The site on the PRC barrel domain of RimM, a ribosome maturation factor from Francisella tularensis, poses a mixed chemical problem. Its strands expose greasy side chains among aspartates and glutamates, so a binder must cover hydrophobic surface while leaving nearby charges with water or a partner.

Target: EDEVYFKDLIGCSVKNINNDSFGVVVDIIETDANEVLVCKEDNSEYLIPYVKQYIVSEDLNSKKIVVDWEYDY

Starting antibody Fv: VH: EVQLVESGGGLVQPGGSLRLSCVASGFTKSTYRMNWVRQAPGKGLEWLSYIYRLIDTMYYADSVKGRFTISRDNAKNSMYLQMNSLRAEDTAVYYCVRREIIPEGGIPFAYDWSWGQGTLVTVSS VL: DIVMTQSPLSLPVTPGEPASISCRSSQSLKSPTRNYLDWYLQKPGQSPQLLIYLASKRASGVPDRFSGSGSGTDFTLKISRVEAEDVGVYYCMQSHQGYTFGQGTRLEIK

The predicted pose of the binder on its target:
């Protein structure tokens, strides 16, 4: 059930509002509060909470997610 | 409470093979990766391999690359380590280790490890 | 693999005095702005516990006498006043490319 939903997010490109790339979603971590996107570009990994505060927009058809996030977060 | 139980260790001759299993009970949220780590007698910790939860991407330490293969079966909450071409230096206690995020600590997330009890592998003639 | 080198490997300390442990990586752990370096303590008979993550962030519940610093390839863990409960083996670990533990530093009360 949850894996089917999470598969839809896997492979989405992730960029912030300044067009900085955070790579692609390679995994989702479930927590008691919210899901967390695991985004990977080269050897860097970014853990971005999947909540309205940080997810600006998402388009699962084009596989694009825009986040309000910075590299030092 | 998450519990990790390793099995499959034992005595094996050099050049032999063993397959380790790890079963997670109470396996729940916050899991980032599943790992194998070993500790040779009187030595420090050595990470060996991890596998992502949702994709078939694995990472190996140089010391075991080409000889060990990690795999998982999410439906059974299980992870495996196939060990081939074993050498005396592979003698160690092998731990199944869950790396998890700690969301209560805020951003950036902290990580922690949940350790099994370990299974002993002895490679000796 | 990225090699992690700790010094000293043995650290006898008098209670109440400071301690410092050095960790050096064979490659930069900074990517792009974060330093993927953690510090762990393995107390006798226990699993390792997280002390410091991302080089300088103190984990929840860790006393403020523990601090981490450094960037790139050189990192330091400091204990401002060592207590008896701090005995154990300290490991740095890189998480930039796979994982690699340092050799460990055994802190002992002398």
């Amino acid at each position: 059930e949850d894996e089917v939903y999470f598969k839809d997010l896997i492979g989405c490109s992730v960029k912030n509002i300044n067009n900085d790339s955070f790579g692609v979603v390679v995994d989702i971590i479930e927590t008691d509060a919210n899901e967390v996107l695991v985004c990977k570009e080269d050897n860097s990994e970014y853990l971005i909470p999947y909540v309205k505060q940080y997810i600006v927009s998402e388009d699962l058809n084009s596989k694009k997610i825009v986040v309000d996030w910075e590299y030092d977060y | 409470e998450v519990q990790l139980v390793e099995s499959g260790g034992g005595l094996v001759q050099p050049g032999g093979s063993l397959r380790l299993s790890c079963v997670a009970s109470g396996f729940t949220k916050s899991t980032y990766r599943m790992n194998w780590v070993r500790q040779a007698p009187g030595k420090g910790l050595e990470w060996l391999s991890y596998i992502y939860r949702l994709i078939d991407t694995m990472y190996y330490a140089d010391s075991v690359k080409g000889r060990f293969t990690i795999s998982r079966d999410n439906a059974k909450n299980s992870m495996y380590l196939q060990m081939n071409s074993l050498r005396a230096e592979d003698t160690a206690v092998y731990y199944c280790v869950r790396r998890e995020i700690i969301p209560e600590g805020g951003i950036p997330f902290a990580y922690d490890w949940s350790w099994g009890q370990g299974t002993l592998v002895t490679v000796s003639s | 693999d990225i090699v992690m080198t700790q010094s000293p490997l043995s650290l006898p300390v008098t209670p109440g005095e400071p301690a410092s442990i050095s960790c050096r990586s064979s490659q930069s752990l900074k990517s792009p702005t974060r330093n993927y370096l953690d510090w762990y303590l393995q107390k006798p008979g226990q699993s390792p516990q997280l002390l410091i993550y991302l080089a300088s962030k103190r984990a929840s519940g860790v006393p403020d006498r523990f601090s981490g610093s450094g960037s790139g390839t050189d990192f330091t863990l400091k204990i401002s006043r060592v207590e008896a409960e701090d005995v154990g083996v300290y490991y740095c670990m890189q998480s930039h490319q796979g994982y690699t533990f340092g050799q460990g530093t055994r802190l002992e009360i002398k």

Nothing here was measured: all structures and effects on binding are a model's predictions. H: and L: mark the antibody's heavy and light chains, and unprefixed residues belong to the target. Numbering runs sequentially along each chain.

## Round 1: H:30 and H:53

H:S30N/H:R53F was predicted to bind better than the start and became the running best. Asparagine kept serine's backbone-to-backbone hydrogen bond with E30. Phenylalanine retained the backbone bond to D27 but lost arginine's bond to I28, which neighboring H:L54 now leaned against. Neither mutation can be credited alone.

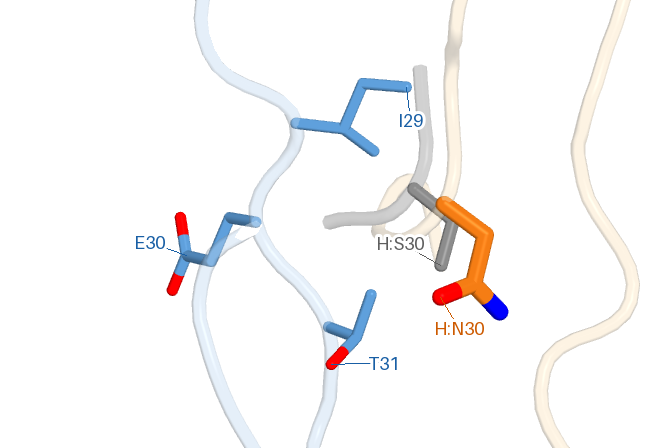
H:S30N near I29, E30 and T31, with the old side chain gray, the new one orange and target residues blue. Here and below, any dashes link polar atoms that lie close in one sampled model; the text follows the consensus of the predictions, so the two can differ.

## Round 2: H:30 and H:54

H:N30P/H:L54Y underperformed the running best in silico. Proline rested against T31, but the backbone bond to E30 disappeared, plausibly because proline has no amide hydrogen to donate. Tyrosine kept contact with D27 and I28 and added a hydrogen bond to E30, apparently too little compensation.

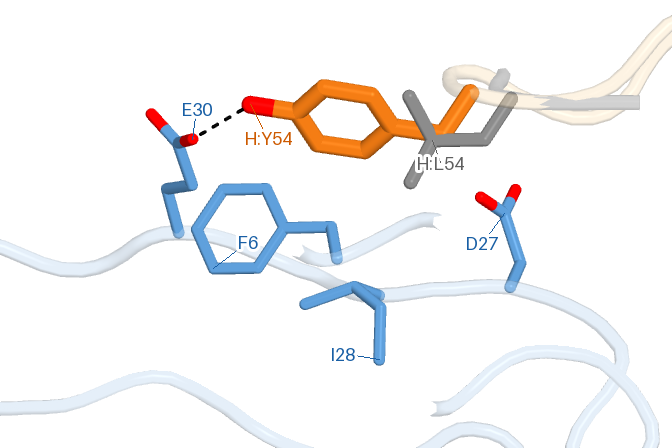
H:L54Y with F6, D27, I28 and E30.

## Round 3: H:50 and H:52

H:Y50R/H:Y52S was predicted to bind far worse, and the model could not place the antibody reliably. H:Y52 had covered V26 and D27 and hydrogen-bonded to E45, a reach serine lacks. H:Y50 had only grazed K40, which might repel an arginine.

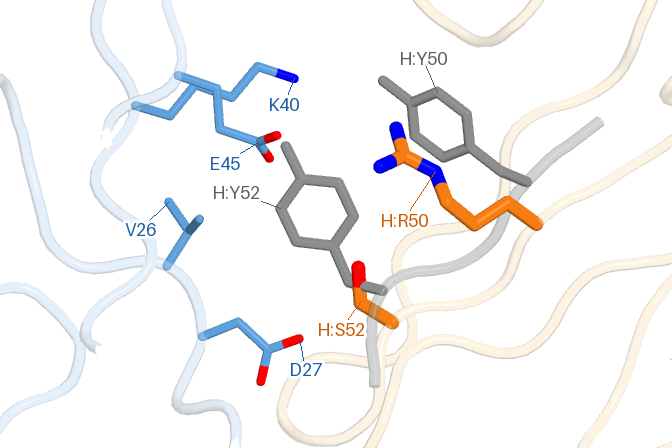
H:Y52S and H:Y50R with V26, D27, K40 and E45.

## Round 4: H:103 and L:96

H:P103L/L:H96F outperformed the running best in silico and replaced it. The new residues kept the old partners, T31 and N43 respectively. Nearby, H:P108 settled against V36, L47 and P49, while H:F109 let go of V36 and L47. This reshuffle does not clearly explain the gain.

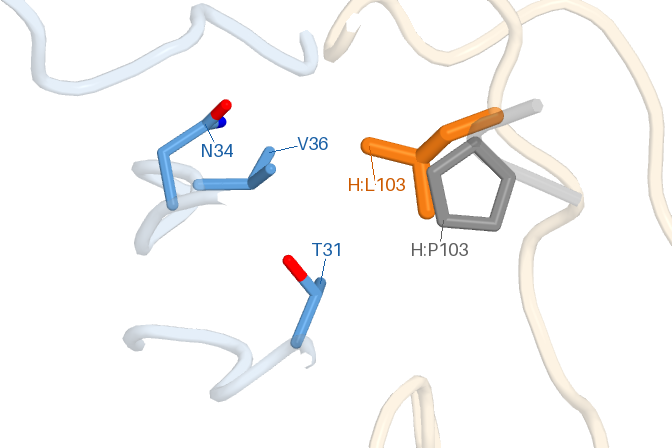
H:P103L with T31, N34 and V36.

## Round 5: H:29 and H:30

With H:K29Q/H:N30F, the design was predicted to bind far more weakly. Lysine had lain along E30, T31 and D32, forming a salt bridge with E30; neutral glutamine made no lasting contact. Phenylalanine merely brushed E30, losing the backbone bond and perhaps fitting poorly against this polar edge.

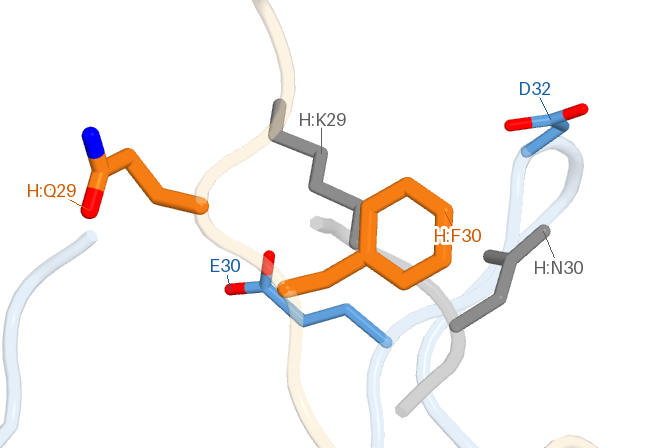
H:N30F and H:K29Q near E30 and D32, with the old binder overlaid on the new pose.

## Round 6: H:30, H:53 and L:34

H:N30K/H:F53Y/L:R34K underperformed badly in silico, yielding no trustworthy complex. The original residues had hydrogen-bonded to E30, D27 and the Y73 backbone, respectively. Lysine keeps arginine's charge but lacks its broad hydrogen-bonding head, which may have mattered, though any of these mutations could be responsible.

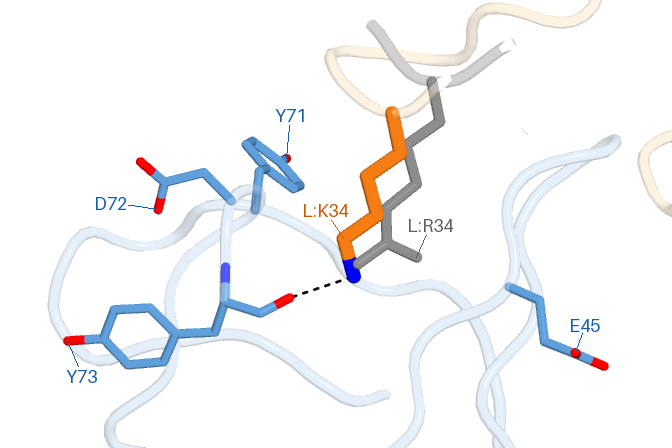
L:R34K with E45, Y71, D72 and Y73.

## Round 7: H:54, H:100 and L:32

H:L54N/H:E100W/L:P32K was predicted to bind more tightly and was carried forward. Where proline had skimmed S44 and Y46, lysine formed a salt bridge with E41 and lay against Y71. Asparagine traded leucine's greasy contacts and D27 bond for a hydrogen bond to the I28 backbone. H:100 stayed clear of the target, though removing a negative charge may suit so acidic a partner.

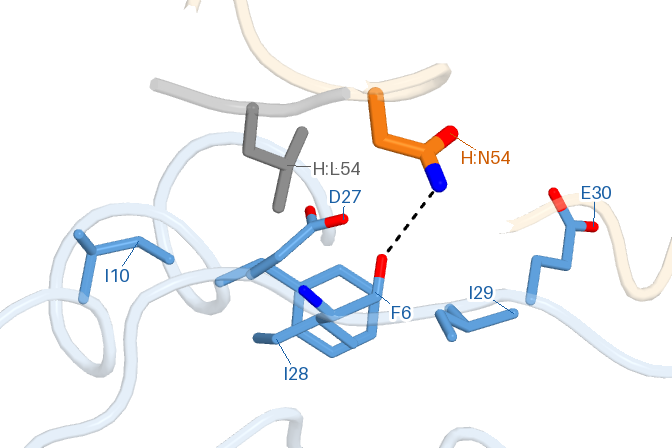
H:L54N with F6, I10, D27, I28, I29 and E30.

## Round 8: H:32 and L:96

H:Y32G/L:F96Y was predicted to bind much worse, with no dependable binding geometry. H:Y32 had spread its ring over I29 and V38 and hydrogen-bonded to E45, and glycine offers neither ring nor hydroxyl. That seems a likelier cause than adding a hydroxyl to L:F96, which had sat against N43.

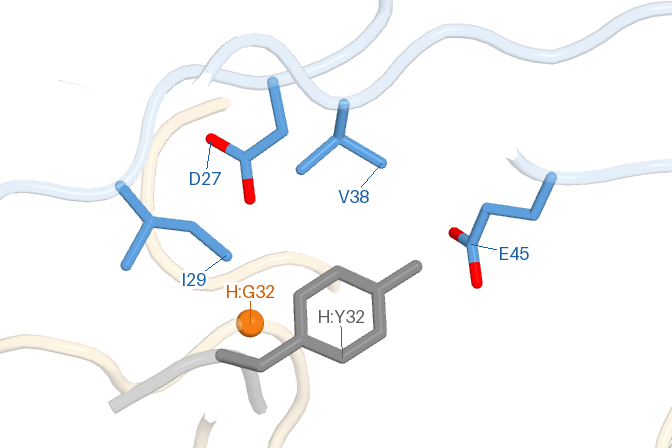
H:Y32G with D27, I29, V38 and E45.

## Round 9: H:27, H:107 and L:36

H:F27I/H:I107L/L:Y36F underperformed by a wide margin in silico. Leucine kept Y54 and reached W69, but H:27 lost D32. Without its hydroxyl, L:36 lost the bond to the E45 backbone and left S44, while L:R34 released Y73. The polar losses plausibly outweighed the added hydrophobic contact.

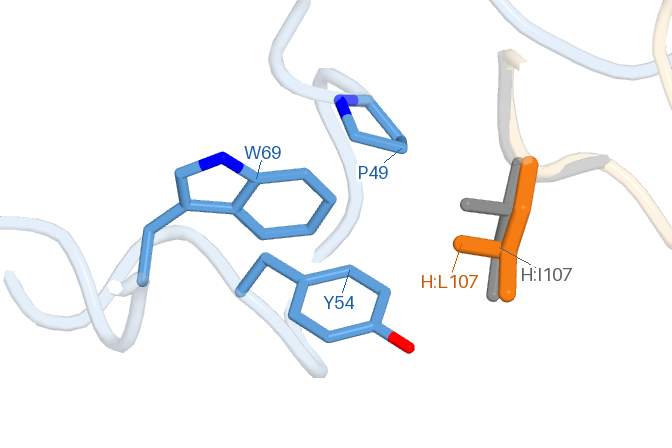
H:I107L with P49, Y54 and W69.

## Round 10: H:32, H:54 and L:34

H:Y32R/H:N54K/L:R34L was predicted to bind more weakly. The new arginine still covered I29 and V38 and made salt bridges with D27 and E45. However, lysine lost the I28 bond, and leucine gave up L:R34's bonds to the backbones of E45, Y71 and Y73. New charge pairs apparently could not repay those losses.

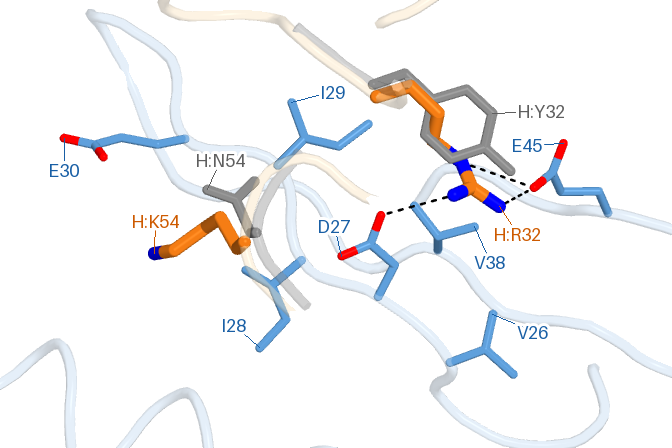
H:Y32R and H:N54K with V26, D27, I28, I29, E30, V38 and E45.

## Round 11: H:29 and H:55

H:K29S/H:I55V performed about the same in silico, so the running best stayed. Serine kept T31 but lost the E30 salt bridge, and valine touched D27 as isoleucine had. That bridge therefore looked dispensable, suggesting that lost charge alone did not explain round 5.

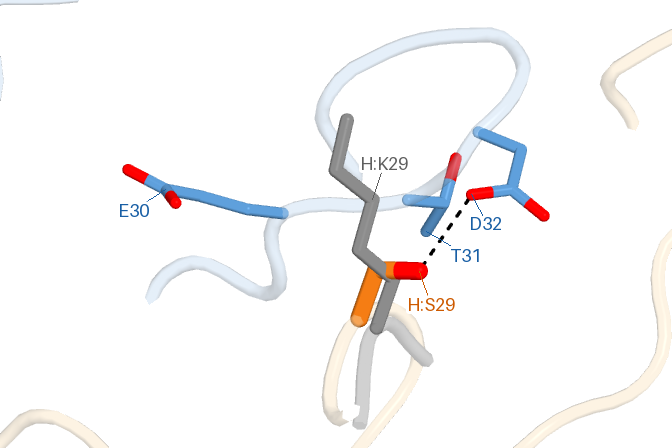
H:K29S with E30, T31 and D32.

## Round 12: H:108 and L:97

H:P108A/L:Q97S was predicted to bind worse. Of proline's partners V36, L47 and P49, alanine kept only L47, and H:Y111 lost its bond to E45. L:97 remained marginal to N43, so thinner cover of the hydrophobic patch is the likelier explanation.

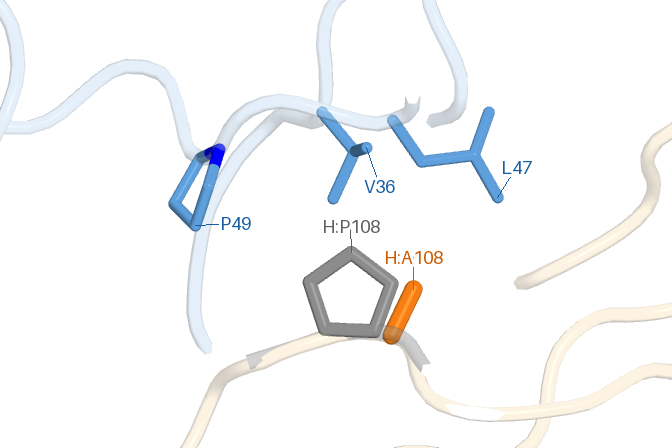
H:P108A with V36, L47 and P49.

## Round 13: H:29, H:101 and L:36

For H:K29L/H:I101V/L:Y36L, binding was predicted to be far weaker, and the model found no convincing arrangement. The mutations removed the charge facing E30, shortened the side chain on I29 and V36, and deleted the tyrosine bonded to E45's backbone. Given round 11, the latter two are stronger suspects.

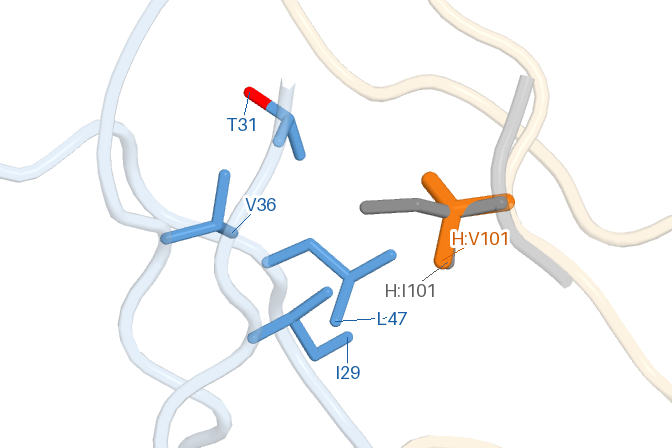
H:I101V with I29, T31, V36 and L47.

## Round 14: H:32 and H:108

H:Y32G/H:P108Y underperformed heavily in silico. Glycine hardly reached I29 and lost V38 and E45. The new tyrosine left the V36, L47 and P49 patch for D72 and Y73. Both designs carrying H:Y32G fared very poorly, pointing to the missing ring without proving it.

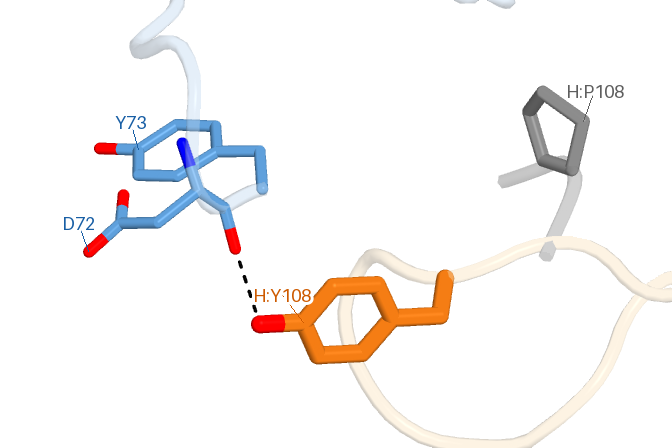
H:P108Y near D72 and Y73, with the old binder superimposed on the new pose.

## Round 15: H:108

H:P108R was predicted to bind better and became the running best. Arginine left the hydrophobic patch to lie against Y73, while H:F109 regained V36 and L47 and H:I107 reached W69. This handover, not seen with alanine or tyrosine, may explain the gain. Positive charge might also suit the acidic surroundings, although arginine formed no salt bridge.

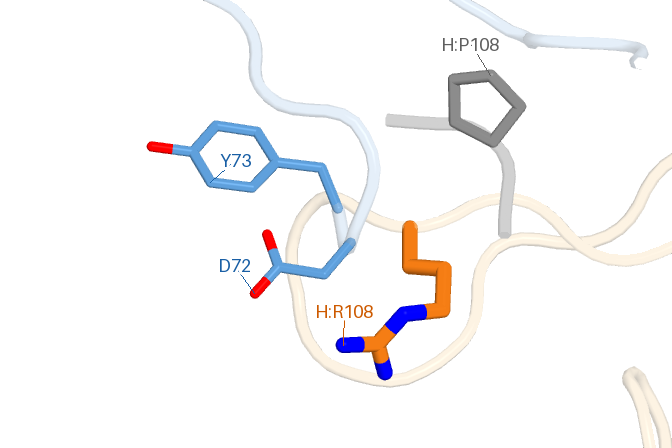
H:P108R near D72 and Y73, with the old binder overlaid on the new pose.

## Round 16: H:101 and L:33

H:I101V/L:T33P was predicted to bind far more weakly. Valine, one carbon shorter, kept I29 and L47 but lost T31 and V36. Proline pressed closer to Y71 than threonine had, though it may have strained its loop. With round 13, this suggests that isoleucine's reach matters, but H:I101V was never tested alone.

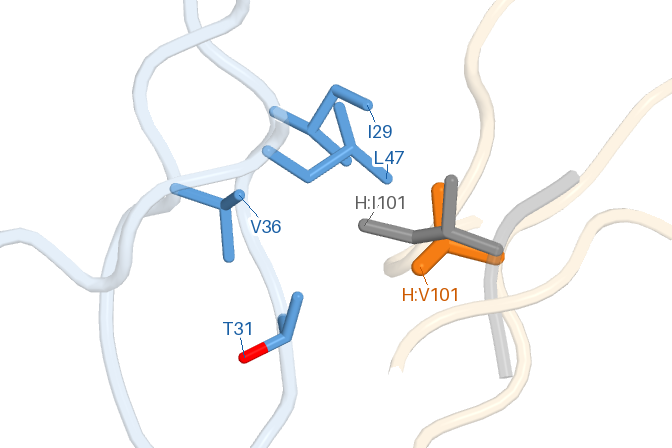
H:I101V with I29, T31, V36 and L47.

## The overall best

The round 15 design was best overall, with a confidently modelled interface, and was predicted to bind far better than the start. It carried H:S30N/H:R53F/H:L54N/H:E100W/H:P103L/H:P108R and L:P32K/L:H96F.

Final design: VH: EVQLVESGGGLVQPGGSLRLSCVASGFTKNTYRMNWVRQAPGKGLEWLSYIYFNIDTMYYADSVKGRFTISRDNAKNSMYLQMNSLRAEDTAVYYCVRRWIILEGGIRFAYDWSWGQGTLVTVSS VL: DIVMTQSPLSLPVTPGEPASISCRSSQSLKSKTRNYLDWYLQKPGQSPQLLIYLASKRASGVPDRFSGSGSGTDFTLKISRVEAEDVGVYYCMQSFQGYTFGQGTRLEIK

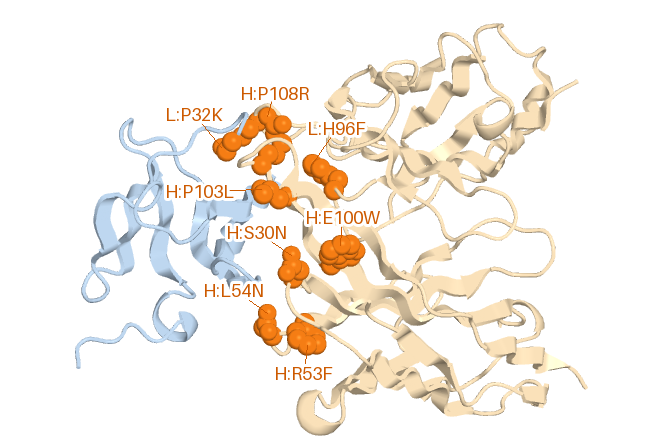
The final complex, with the target pale blue, the binder pale orange and side chains that differ from the start as orange spheres.

## What this target wants

The predictions favor full coverage of the hydrophobic strands: tyrosine at H:32 over I29 and V38, with its hydroxyl reaching E45, isoleucine at H:101, and phenylalanine at H:109 across V36, L47 and P49. H:I107 extends that cover to Y54 and W69.

Around this core, they favor hydrogen bonds to the target's backbone, from asparagines at H:30 and H:54, arginine at L:34 and tyrosine at L:36. Positive residues suit selected spots, with H:R33 at E45, L:K32 at E41 and H:R108 against Y73, the only gain traced to a single mutation.

The predictions argue against stripping the rings from H:32 or H:52, shortening H:101, putting proline or bulky residues at H:30, and trading backbone hydrogen bonds for extra salt bridges. These warnings come from combined mutations, so each remains an inference.